# Recognition of a DUF4364 domain-containing protein by a nanobody

The target was a DUF4364 domain-containing protein from Clostridia.

Target sequence: MEFDAFDEGIELGGLRNRDEIRLLICYILRAVDAPISKQNLNDSMLQDGLANYFEINQAISELLKNGTIDMDIDENGEELLTATEKGKEIADILETSLPKTVREKAVNSAIKLMTLAKTMRENKIETVSAPGGGYYVTFSLMNGDEALMKLTIFVADSMQLEAVKKNFLNDPVKLYSSIITALTI

Starting nanobody, numbered sequentially along the chain: QVQLVESGGGSVQAGGSLRLSCAASGVTLSDYNVGWFRQAPGKQREFVAAIIRVDGDTYYADSVKGRFTITRDNAKNTMYLQMDSLKPEDTAVYYCNANLRGRNGKLINYWGQGTQVTVSS

Folding the sequences together gives this model.
Amino acid sequence: MEFDAFDEGIELGGLRNRDEIRLLICYILRAVDAPISKQNLNDSMLQDGLANYFEINQAISELLKNGTIDMDIDENGEELLTATEKGKEIADILETSLPKTVREKAVNSAIKLMTLAKTMRENKIETVSAPGGGYYVTFSLMNGDEALMKLTIFVADSMQLEAVKKNFLNDPVKLYSSIITALTI
Amino acid sequence: QVQLVESGGGSVQAGGSLRLSCAASGVTLSDYNVGWFRQAPGKQREFVAAIIRVDGDTYYADSVKGRFTITRDNAKNTMYLQMDSLKPEDTAVYYCNANLRGRNGKLINYWGQGTQVTVSS
Repeated sequence: MEFDAFDEGIELGGLRNRDEIRLLICYILRAVDAPISKQNLNDSMLQDGLANYFEINQAISELLKNGTIDMDIDENGEELLTATEKGKEIADILETSLPKTVREKAVNSAIKLMTLAKTMRENKIETVSAPGGGYYVTFSLMNGDEALMKLTIFVADSMQLEAVKKNFLNDPVKLYSSIITALTI
Repeated sequence: QVQLVESGGGSVQAGGSLRLSCAASGVTLSDYNVGWFRQAPGKQREFVAAIIRVDGDTYYADSVKGRFTITRDNAKNTMYLQMDSLKPEDTAVYYCNANLRGRNGKLINYWGQGTQVTVSS
């Protein structure tokens, strides 16, 4: 039994066929040129109205089967996708087949994903156990090799430690902006 | 000077066959991704078939799978599109293409001038 989800959740002007969805995934992964999670790819394409969840995941499965993209699993069980050299060349051949509006949405998705990947590489967390219990946690927001901000705080236990690490990594720029605002008003 | 020259277009009845050729000069086709695209009046250019440089695999649009075959003759520096079981929907100008992304990241695209294929009911 085949289900067609085209009449559900697809914006006007979104992708209309499986060839375009497969090409777009290759295009995005080529532009990012770094491992990105299957979840992040899905979320970005859904947010920009490029395709629905079932279309995206069927395309991912097909691209994996034919060697156009690769998947690795990280230590947390997260599925990470990259384009193979073949996938990059397929994207190059088919670039002119996509409508301009679809290509622009794909570039926006790739920029968001590249920004996230840069944030993960550039934000450092260092933890030191305190002699009397608890931890000192240093957050570094980097701009290249230079620190834009280094923030060290004390947390009382490992539950607080994990919470502050998660919240920092979720949006480190928002934290920086909040601090700057607080100190300059 | 790079040139891609299509030939073999024409008119044919539905169910018939045509073979398009694309002769290249100024480039060696085996160094490039190569393919065929088509454009019907008032429509966007669409992908038809390609041979991928890195492994030589072929790819086809779903609308032509099983009916069209892309090949390349490296000795003649020519690629072909065999089109069988032609339908009126296949009516379009067919373009050959060669592309390669250079080391500086710029995509190099070469296009032919196009050849008309017309399929009558």

All structures and binding effects described here were computed, and none was measured.

## Arg53His and Asn99Lys

In the starting nanobody, the first working design, Arg53 of CDR2 formed salt bridges with target Glu85 and Glu89. Asn99 of CDR3 hydrogen-bonded to the backbone of target Asp92 and touched Ile93. In the double mutant, predicted recognition of the target was about equal to that of the working design, which was kept.

His53 hydrogen-bonded to target Glu89, while Lys99 only grazed the surface. The pose shifted, pairing binder Lys65 with target Asp19 and breaking the salt bridge from binder Arg101 to target Glu95. Gains and losses may have cancelled.

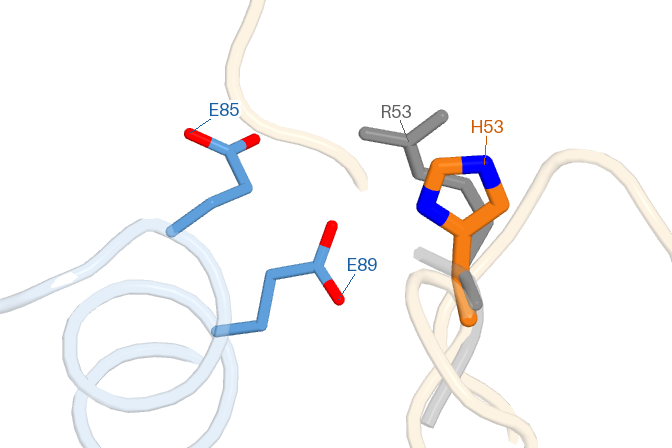
Arg53His beside target Glu85 and Glu89, with the old side chain gray, the new one orange and target residues blue. Throughout, dashed lines are the polar contacts of just the one model drawn; the discussion ignores those that don't recur across predictions.

## Arg53His, Asp55Asn and Arg101Tyr

Arg53 paired with the target's glutamates, and Asp55 grazed target Lys86. Arg101 of CDR3 formed salt bridges with target Asp92 and Glu95, close to the like-charged Arg30. Together, the mutations were predicted to be highly detrimental to binding.

No reliable pose emerged. Since His53 had been tolerated in another combination, the loss of charge at position 101 was a plausible cause.

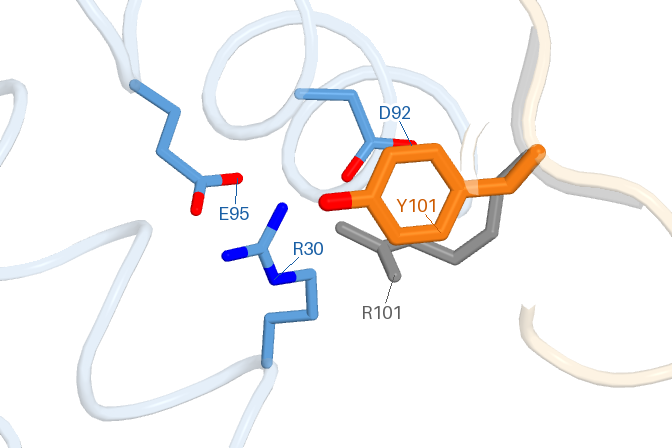
Arg101Tyr, overlaid on the working design's pose, with target Arg30, Asp92 and Glu95.

## Arg53Ile, Asp55Lys and Asp57Ser

These CDR2 residues faced a charged patch on the target: Arg53 bridged to Glu85 and Glu89, and Asp57 to Lys86, which Asp55 brushed. The combined change decreased the binder's predicted affinity.

None of the new residues held a steady contact, and binder Asn99 lost its hydrogen bond to target Asp92. The loop had probably lost its charge complementarity with the patch.

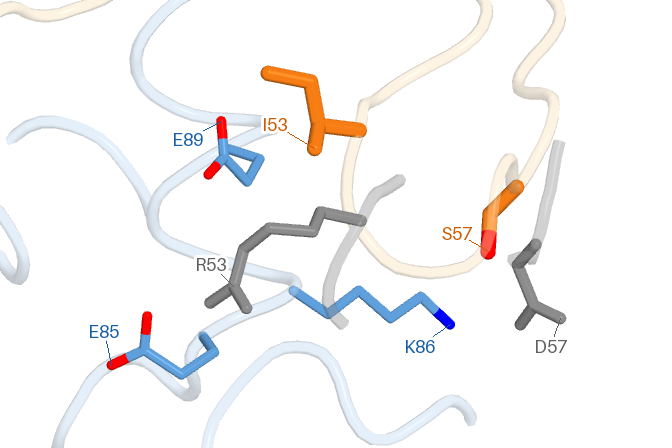
Arg53Ile and Asp57Ser with target Glu85, Lys86 and Glu89.

## Asn33Met, Asp55Trp and Asp57Gln

Asn33 of CDR1 rested against target Glu89 and Ile93, while Asp55 lay near target Lys86 and Asp57 paired with it. In this mutant, modelled recognition was far poorer than in the working design.

The complex could not be placed with confidence. Added bulk and the removal of negative charge beside the target lysine may both have contributed.

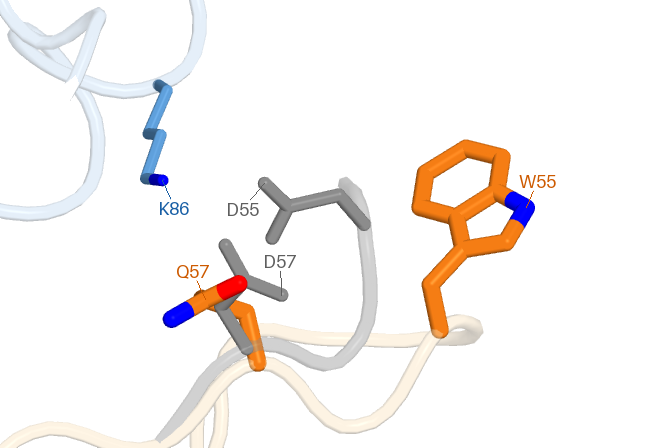
Asp55Trp and Asp57Gln, overlaid on the working design's pose, with target Lys86.

## Val34Ile, Val54Ile and Ile108Leu

Val54 touched target Glu85, Lys86 and Glu89, with a backbone hydrogen bond to the last. Val34 and Ile108 made no lasting contact. These mutations were predicted to be roughly neutral for binding and were not retained.

Ile54 still touched both glutamates but lacked the lysine contact and the hydrogen bond. Binder Phe37 reached target Leu94, while binder Arg53 lost its packing against target Glu89. The conservative exchanges apparently balanced out.

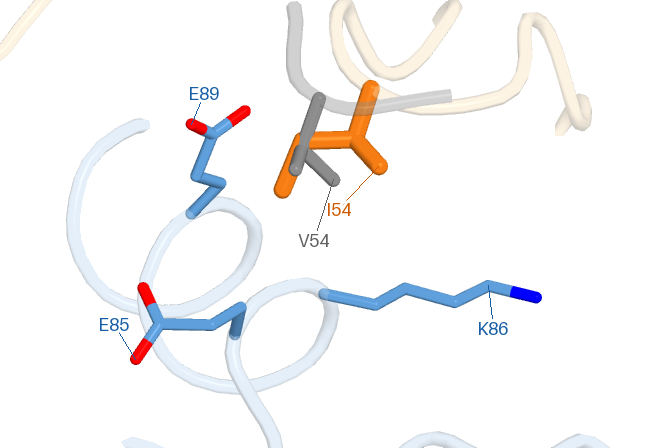
Val54Ile with target Glu85, Lys86 and Glu89.

## Asn99Asp and Leu107Val

In CDR3, Asn99 bonded to the backbone of target Asp92, and Leu107 lay against target Asp92 and Glu95. The paired change sharply decreased computed affinity.

No dependable pose was found. A new carboxylate beside these acidic target residues would probably be repelled, and the shorter valine may have fallen short of them.

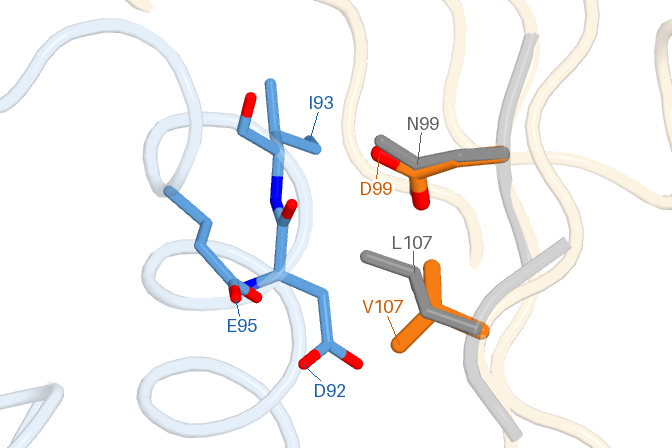
Asn99Asp and Leu107Val, overlaid on the working design's pose, with target Asp92, Ile93 and Glu95.

## Ala50Ile and Val54Tyr

Ala50 of CDR2 touched only target Ile93, and Val54 lay against target Glu85, Lys86 and Glu89. In this mutant, predicted recognition was improved, and it became the working design.

Ile50 reached target Ile90, Ile93 and Leu94, a hydrophobic patch on a helix. Tyr54 lay against target Glu85 and Lys86 and kept the backbone bond to Glu89. Binder Phe37, Phe47 and Ile52 gained contacts with target Leu94, Asp19 and Glu89, respectively. Fuller burial of the patch was a likely reason, although neither mutation was tried alone.

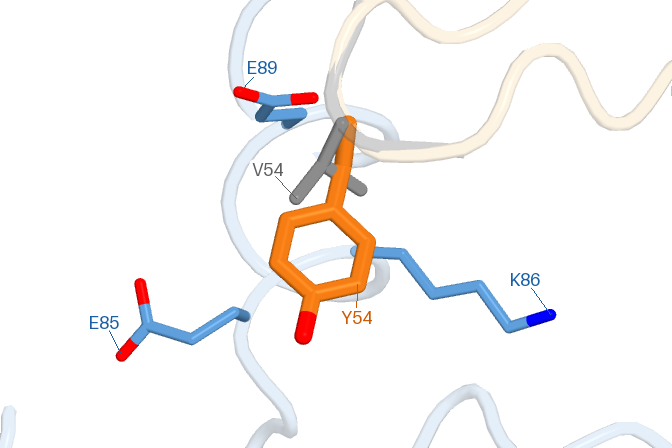
Val54Tyr with target Glu85, Lys86 and Glu89.

## Asn33His, Gly35Val and Arg101Lys

Asn33 touched target Glu89 and Ile93, and Gly35 grazed the latter. Arg101 lay against target Arg30 and bridged to Asp92. Relative to the new working design, the mutations were predicted to be strongly detrimental.

The mutant had no trustworthy pose. Larger residues at 33 and 35 may have crowded target Ile93, and lysine, despite its charge, may have substituted poorly for arginine's broad guanidinium group.

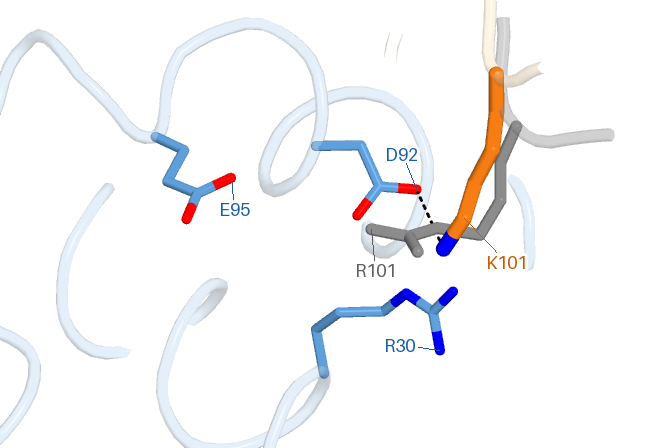
Arg101Lys with target Arg30, Asp92 and Glu95.

## Asn33Thr, Val34Met and Asp55His

Asn33 rested on target Glu89 and Ile93, Val34 scarcely reached Ile93, and Asp55 now formed a salt bridge with target Lys86. The change greatly increased predicted affinity, and all three mutations entered the working design.

Thr33 kept the earlier packing and added a hydrogen bond to target Glu89. Met34 stayed marginal, and His55 made no steady contact. CDR2 gained backbone hydrogen bonds from Arg53 to target Glu89 and from Thr58 to target Lys86, although binder Ile52 and Tyr54 lost some packing. A compact hydroxyl-bearing residue and a better-seated CDR2 could explain the gain, but the credit belonged to the set.

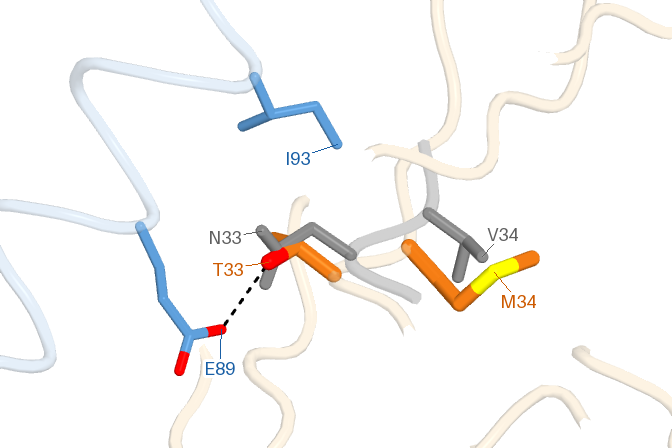
Asn33Thr and Val34Met with target Glu89 and Ile93.

## Ile50Thr and Asn99Tyr

Ile50 covered target Ile93 and Leu94, and Asn99 also touched Ile93. Computed recognition by the double mutant was far poorer than by the working design.

No convincing pose resulted. The smaller, polar threonine probably suited the hydrophobic patch badly, and a rigid ring at 99 may have been hard to accommodate.

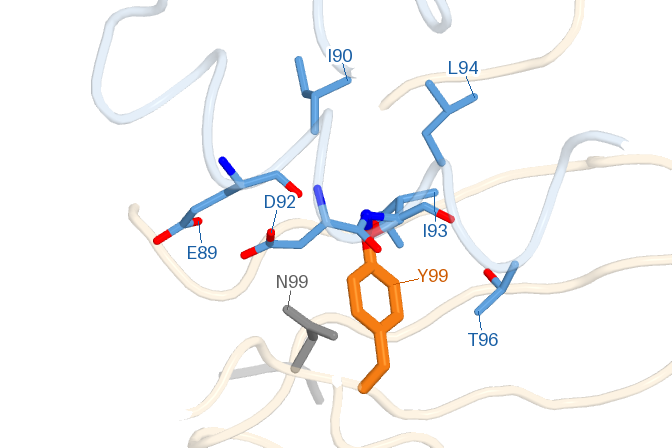
Asn99Tyr with target Glu89, Ile90, Asp92, Ile93, Leu94 and Thr96.

## Thr33Arg and Asn97Val

Thr33 hydrogen-bonded to target Glu89 and touched Ile93, which Asn97 of CDR3 only brushed. The pair was predicted to be very harmful to binding.

Arg33 formed a salt bridge with target Asp92, and Val97 settled against target Ile93. However, the pose shifted. Binder Phe37 left target Ile93, and the hydrogen bonds from binder positions 33, 58 and 59 to target Glu89, Lys86 and Arg22, respectively, disappeared. The new contacts seemingly came at the expense of the wider fit.

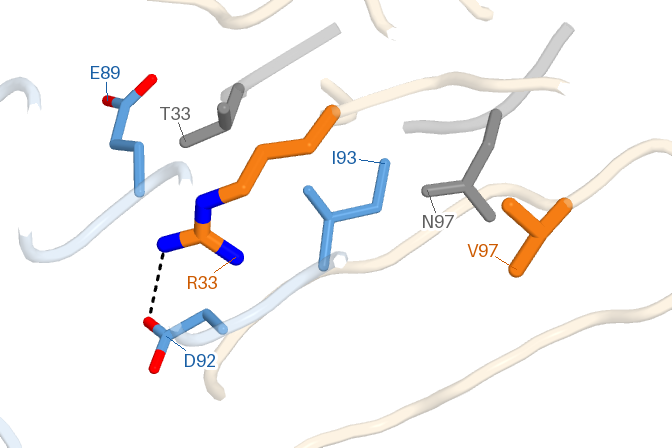
Thr33Arg and Asn97Val with target Glu89, Asp92 and Ile93.

## Thr33Asn and Ile50Ala

This mutant restored the starting residues in place of Thr33, bonded to target Glu89, and Ile50, seated on target Ile93 and Leu94. The reversion greatly decreased expected affinity.

No reliable pose remained. The result suggested that at least one of Thr33 and Ile50 mattered to the earlier gains, without showing which.

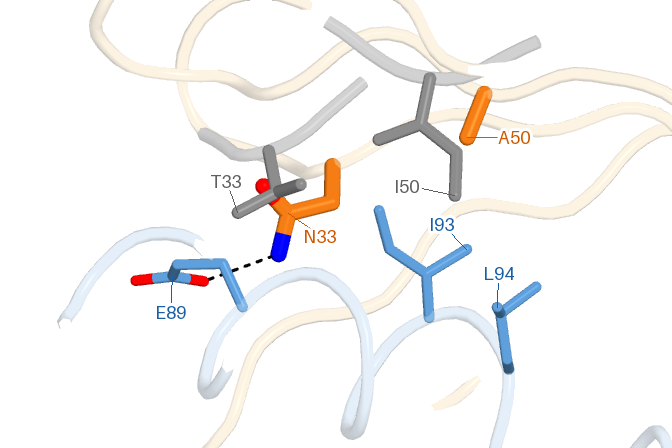
Thr33Asn and Ile50Ala with target Glu89, Ile93 and Leu94.

## Thr33Tyr, Tyr59Trp and Leu107Tyr

Thr33 engaged target Glu89 and Ile93, Tyr59 hydrogen-bonded to target Arg22 and touched Ile90, and Leu107 lay on target Asp92 and Glu95. In the triple mutant, predicted recognition was much poorer.

Its placement on the target was uncertain. Each mutation introduced a larger, aromatic side chain, so crowding was a reasonable inference.

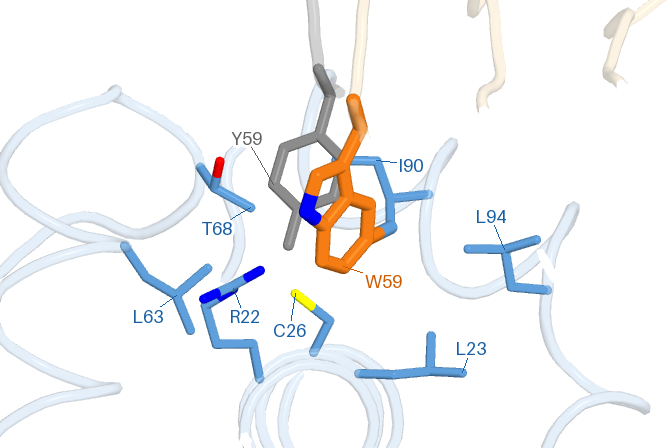
Tyr59Trp with target Arg22, Leu23, Cys26, Leu63, Thr68, Ile90 and Leu94.

## Thr33His and Ile52Phe

Thr33 and Ile52 both touched target Glu89, with the former also on target Ile93 and the latter on target Lys86. The mutations were modelled as severely detrimental to binding.

No pose could be assigned with confidence. There may have been too little room for two rings around the same glutamate.

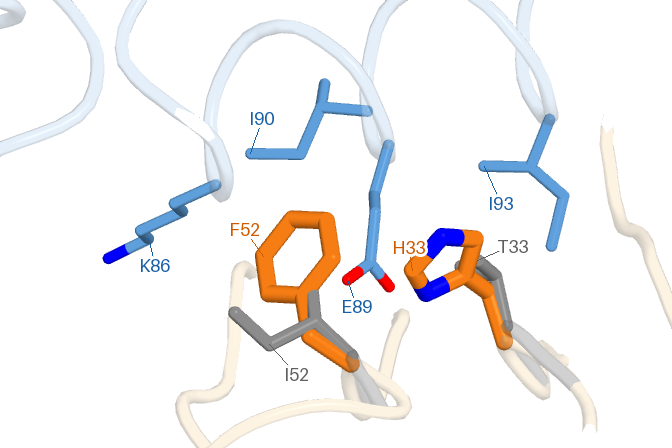
Ile52Phe and Thr33His, overlaid on the working design's pose, with target Lys86, Glu89, Ile90 and Ile93.

## Asn99Tyr and Leu107Arg

Asn99 touched target Ile93, and Leu107 rested on target Asp92 and Glu95. This CDR3 change steeply lowered the binder's predicted affinity.

Both new residues engaged target Asp92, Tyr99 by a hydrogen bond and Arg107 by a salt bridge. Yet Arg107 approached the like-charged target Arg30, binder Thr33 and Arg53 loosened their hold on target Glu89, and binder Phe37 left target Ile93. Repulsion and a disturbed core probably outweighed the additions.

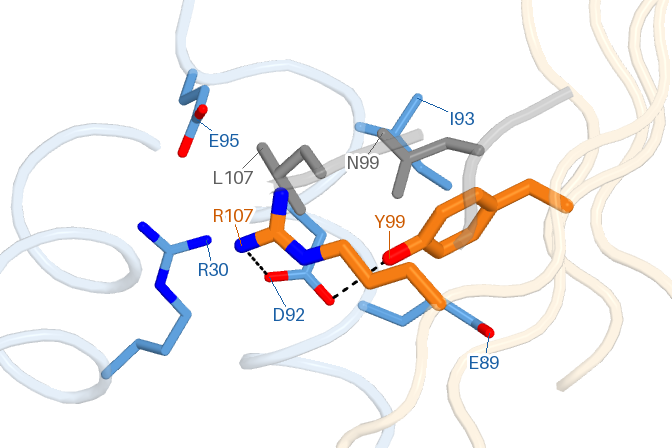
Asn99Tyr and Leu107Arg with target Arg30, Glu89, Asp92, Ile93 and Glu95.

## Met34Val and Gly102Leu

Met34 only skimmed target Ile93, and Gly102 of CDR3 had no stable contact. In this mutant, modelled recognition was poorer than in the working design.

The replacements were equally peripheral, so their own contacts did not explain the result. An indirect effect on loop shape was possible, since binder Thr33 lost packing and Arg53 its salt bridge at target Glu89, while binder Thr58 lost its bond to target Lys86.

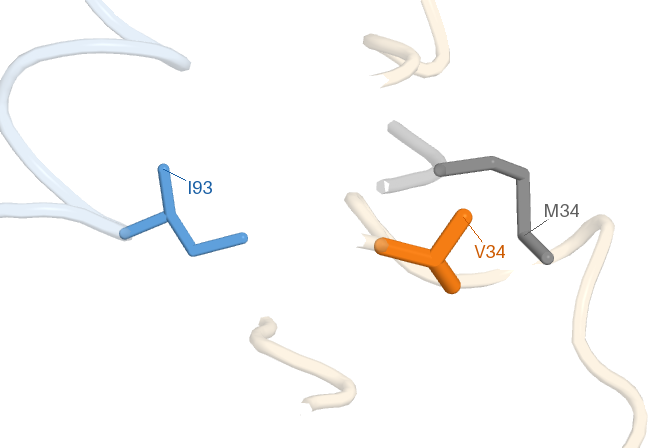
Met34Val with target Ile93.

## Thr33Arg, Arg53Tyr and Tyr59Trp

Thr33 hydrogen-bonded to target Glu89, Arg53 formed a salt bridge with it, and Tyr59 bonded to target Arg22. The combination was predicted to be highly unfavorable for binding.

Arg33 again bridged to target Asp92, Tyr53 kept the backbone bond to target Glu89, and Trp59 lay against target Arg22, Ile90 and Leu94. The added packing apparently could not repay the polar links lost at target Glu89, Arg22 and, through binder Thr58, Lys86.

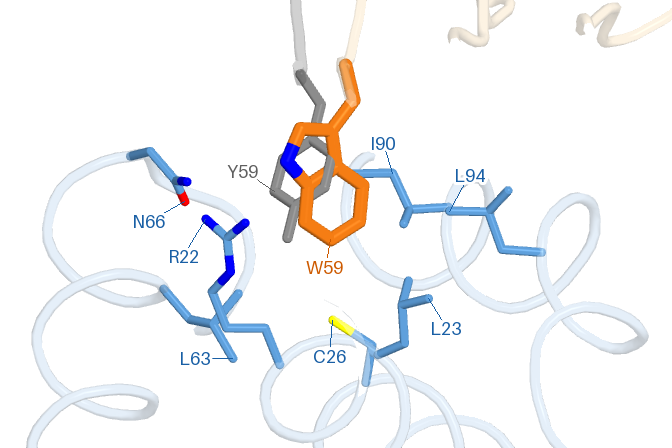
Tyr59Trp with target Arg22, Leu23, Cys26, Leu63, Asn66, Ile90 and Leu94.

## The design with Asn33Thr, Val34Met, Ala50Ile, Val54Tyr and Asp55His

The best design carried these five mutations. It was predicted to bind far better than the starting nanobody, and its interface was modelled with confidence.

Final sequence: QVQLVESGGGSVQAGGSLRLSCAASGVTLSDYTMGWFRQAPGKQREFVAIIIRYHGDTYYADSVKGRFTITRDNAKNTMYLQMDSLKPEDTAVYYCNANLRGRNGKLINYWGQGTQVTVSS

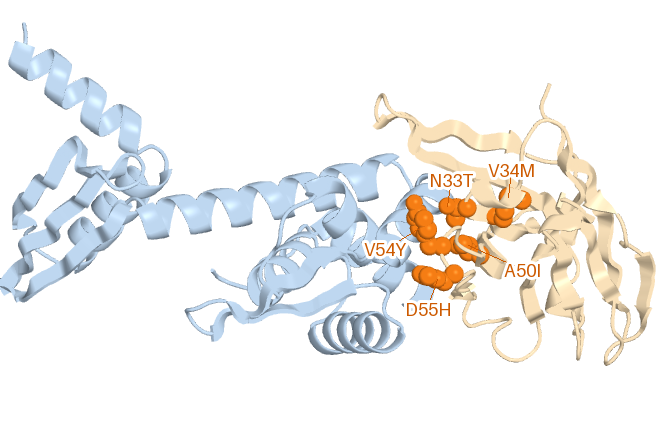
The whole final complex, with the target pale blue, the binder pale orange and the side chains that differ from the start as orange spheres.

## What the target wanted from a binder

The predictions favored a hydrophobic cover for target Ile90, Ile93 and Leu94, supplied by binder Ile50, the framework residues Phe37 and Phe47, and Tyr59, which also hydrogen-bonded to target Arg22. Beside it they favored a small hydrogen-bonding residue, threonine, at binder position 33, facing target Glu89. CDR2 lay close along target Lys86 and Glu89, with aliphatic Ile52, acidic Asp57 and backbone bonds from Arg53 and Thr58. In CDR3, compact Asn99 met target Ile93, while positive Arg101 and aliphatic Leu107 met target Asp92 and Glu95.

The predictions disfavored mutants with larger residues at binder position 33, small ones at 50, phenylalanine at 52, tryptophan at 59, aspartate or tyrosine at 99, or replacements of Asp57, Arg101 or Leu107. Because mutations always came in groups, these preferences remained inferences. New salt bridges to target Asp92 did not rescue predicted binding when the contacts around target Glu89 were disturbed.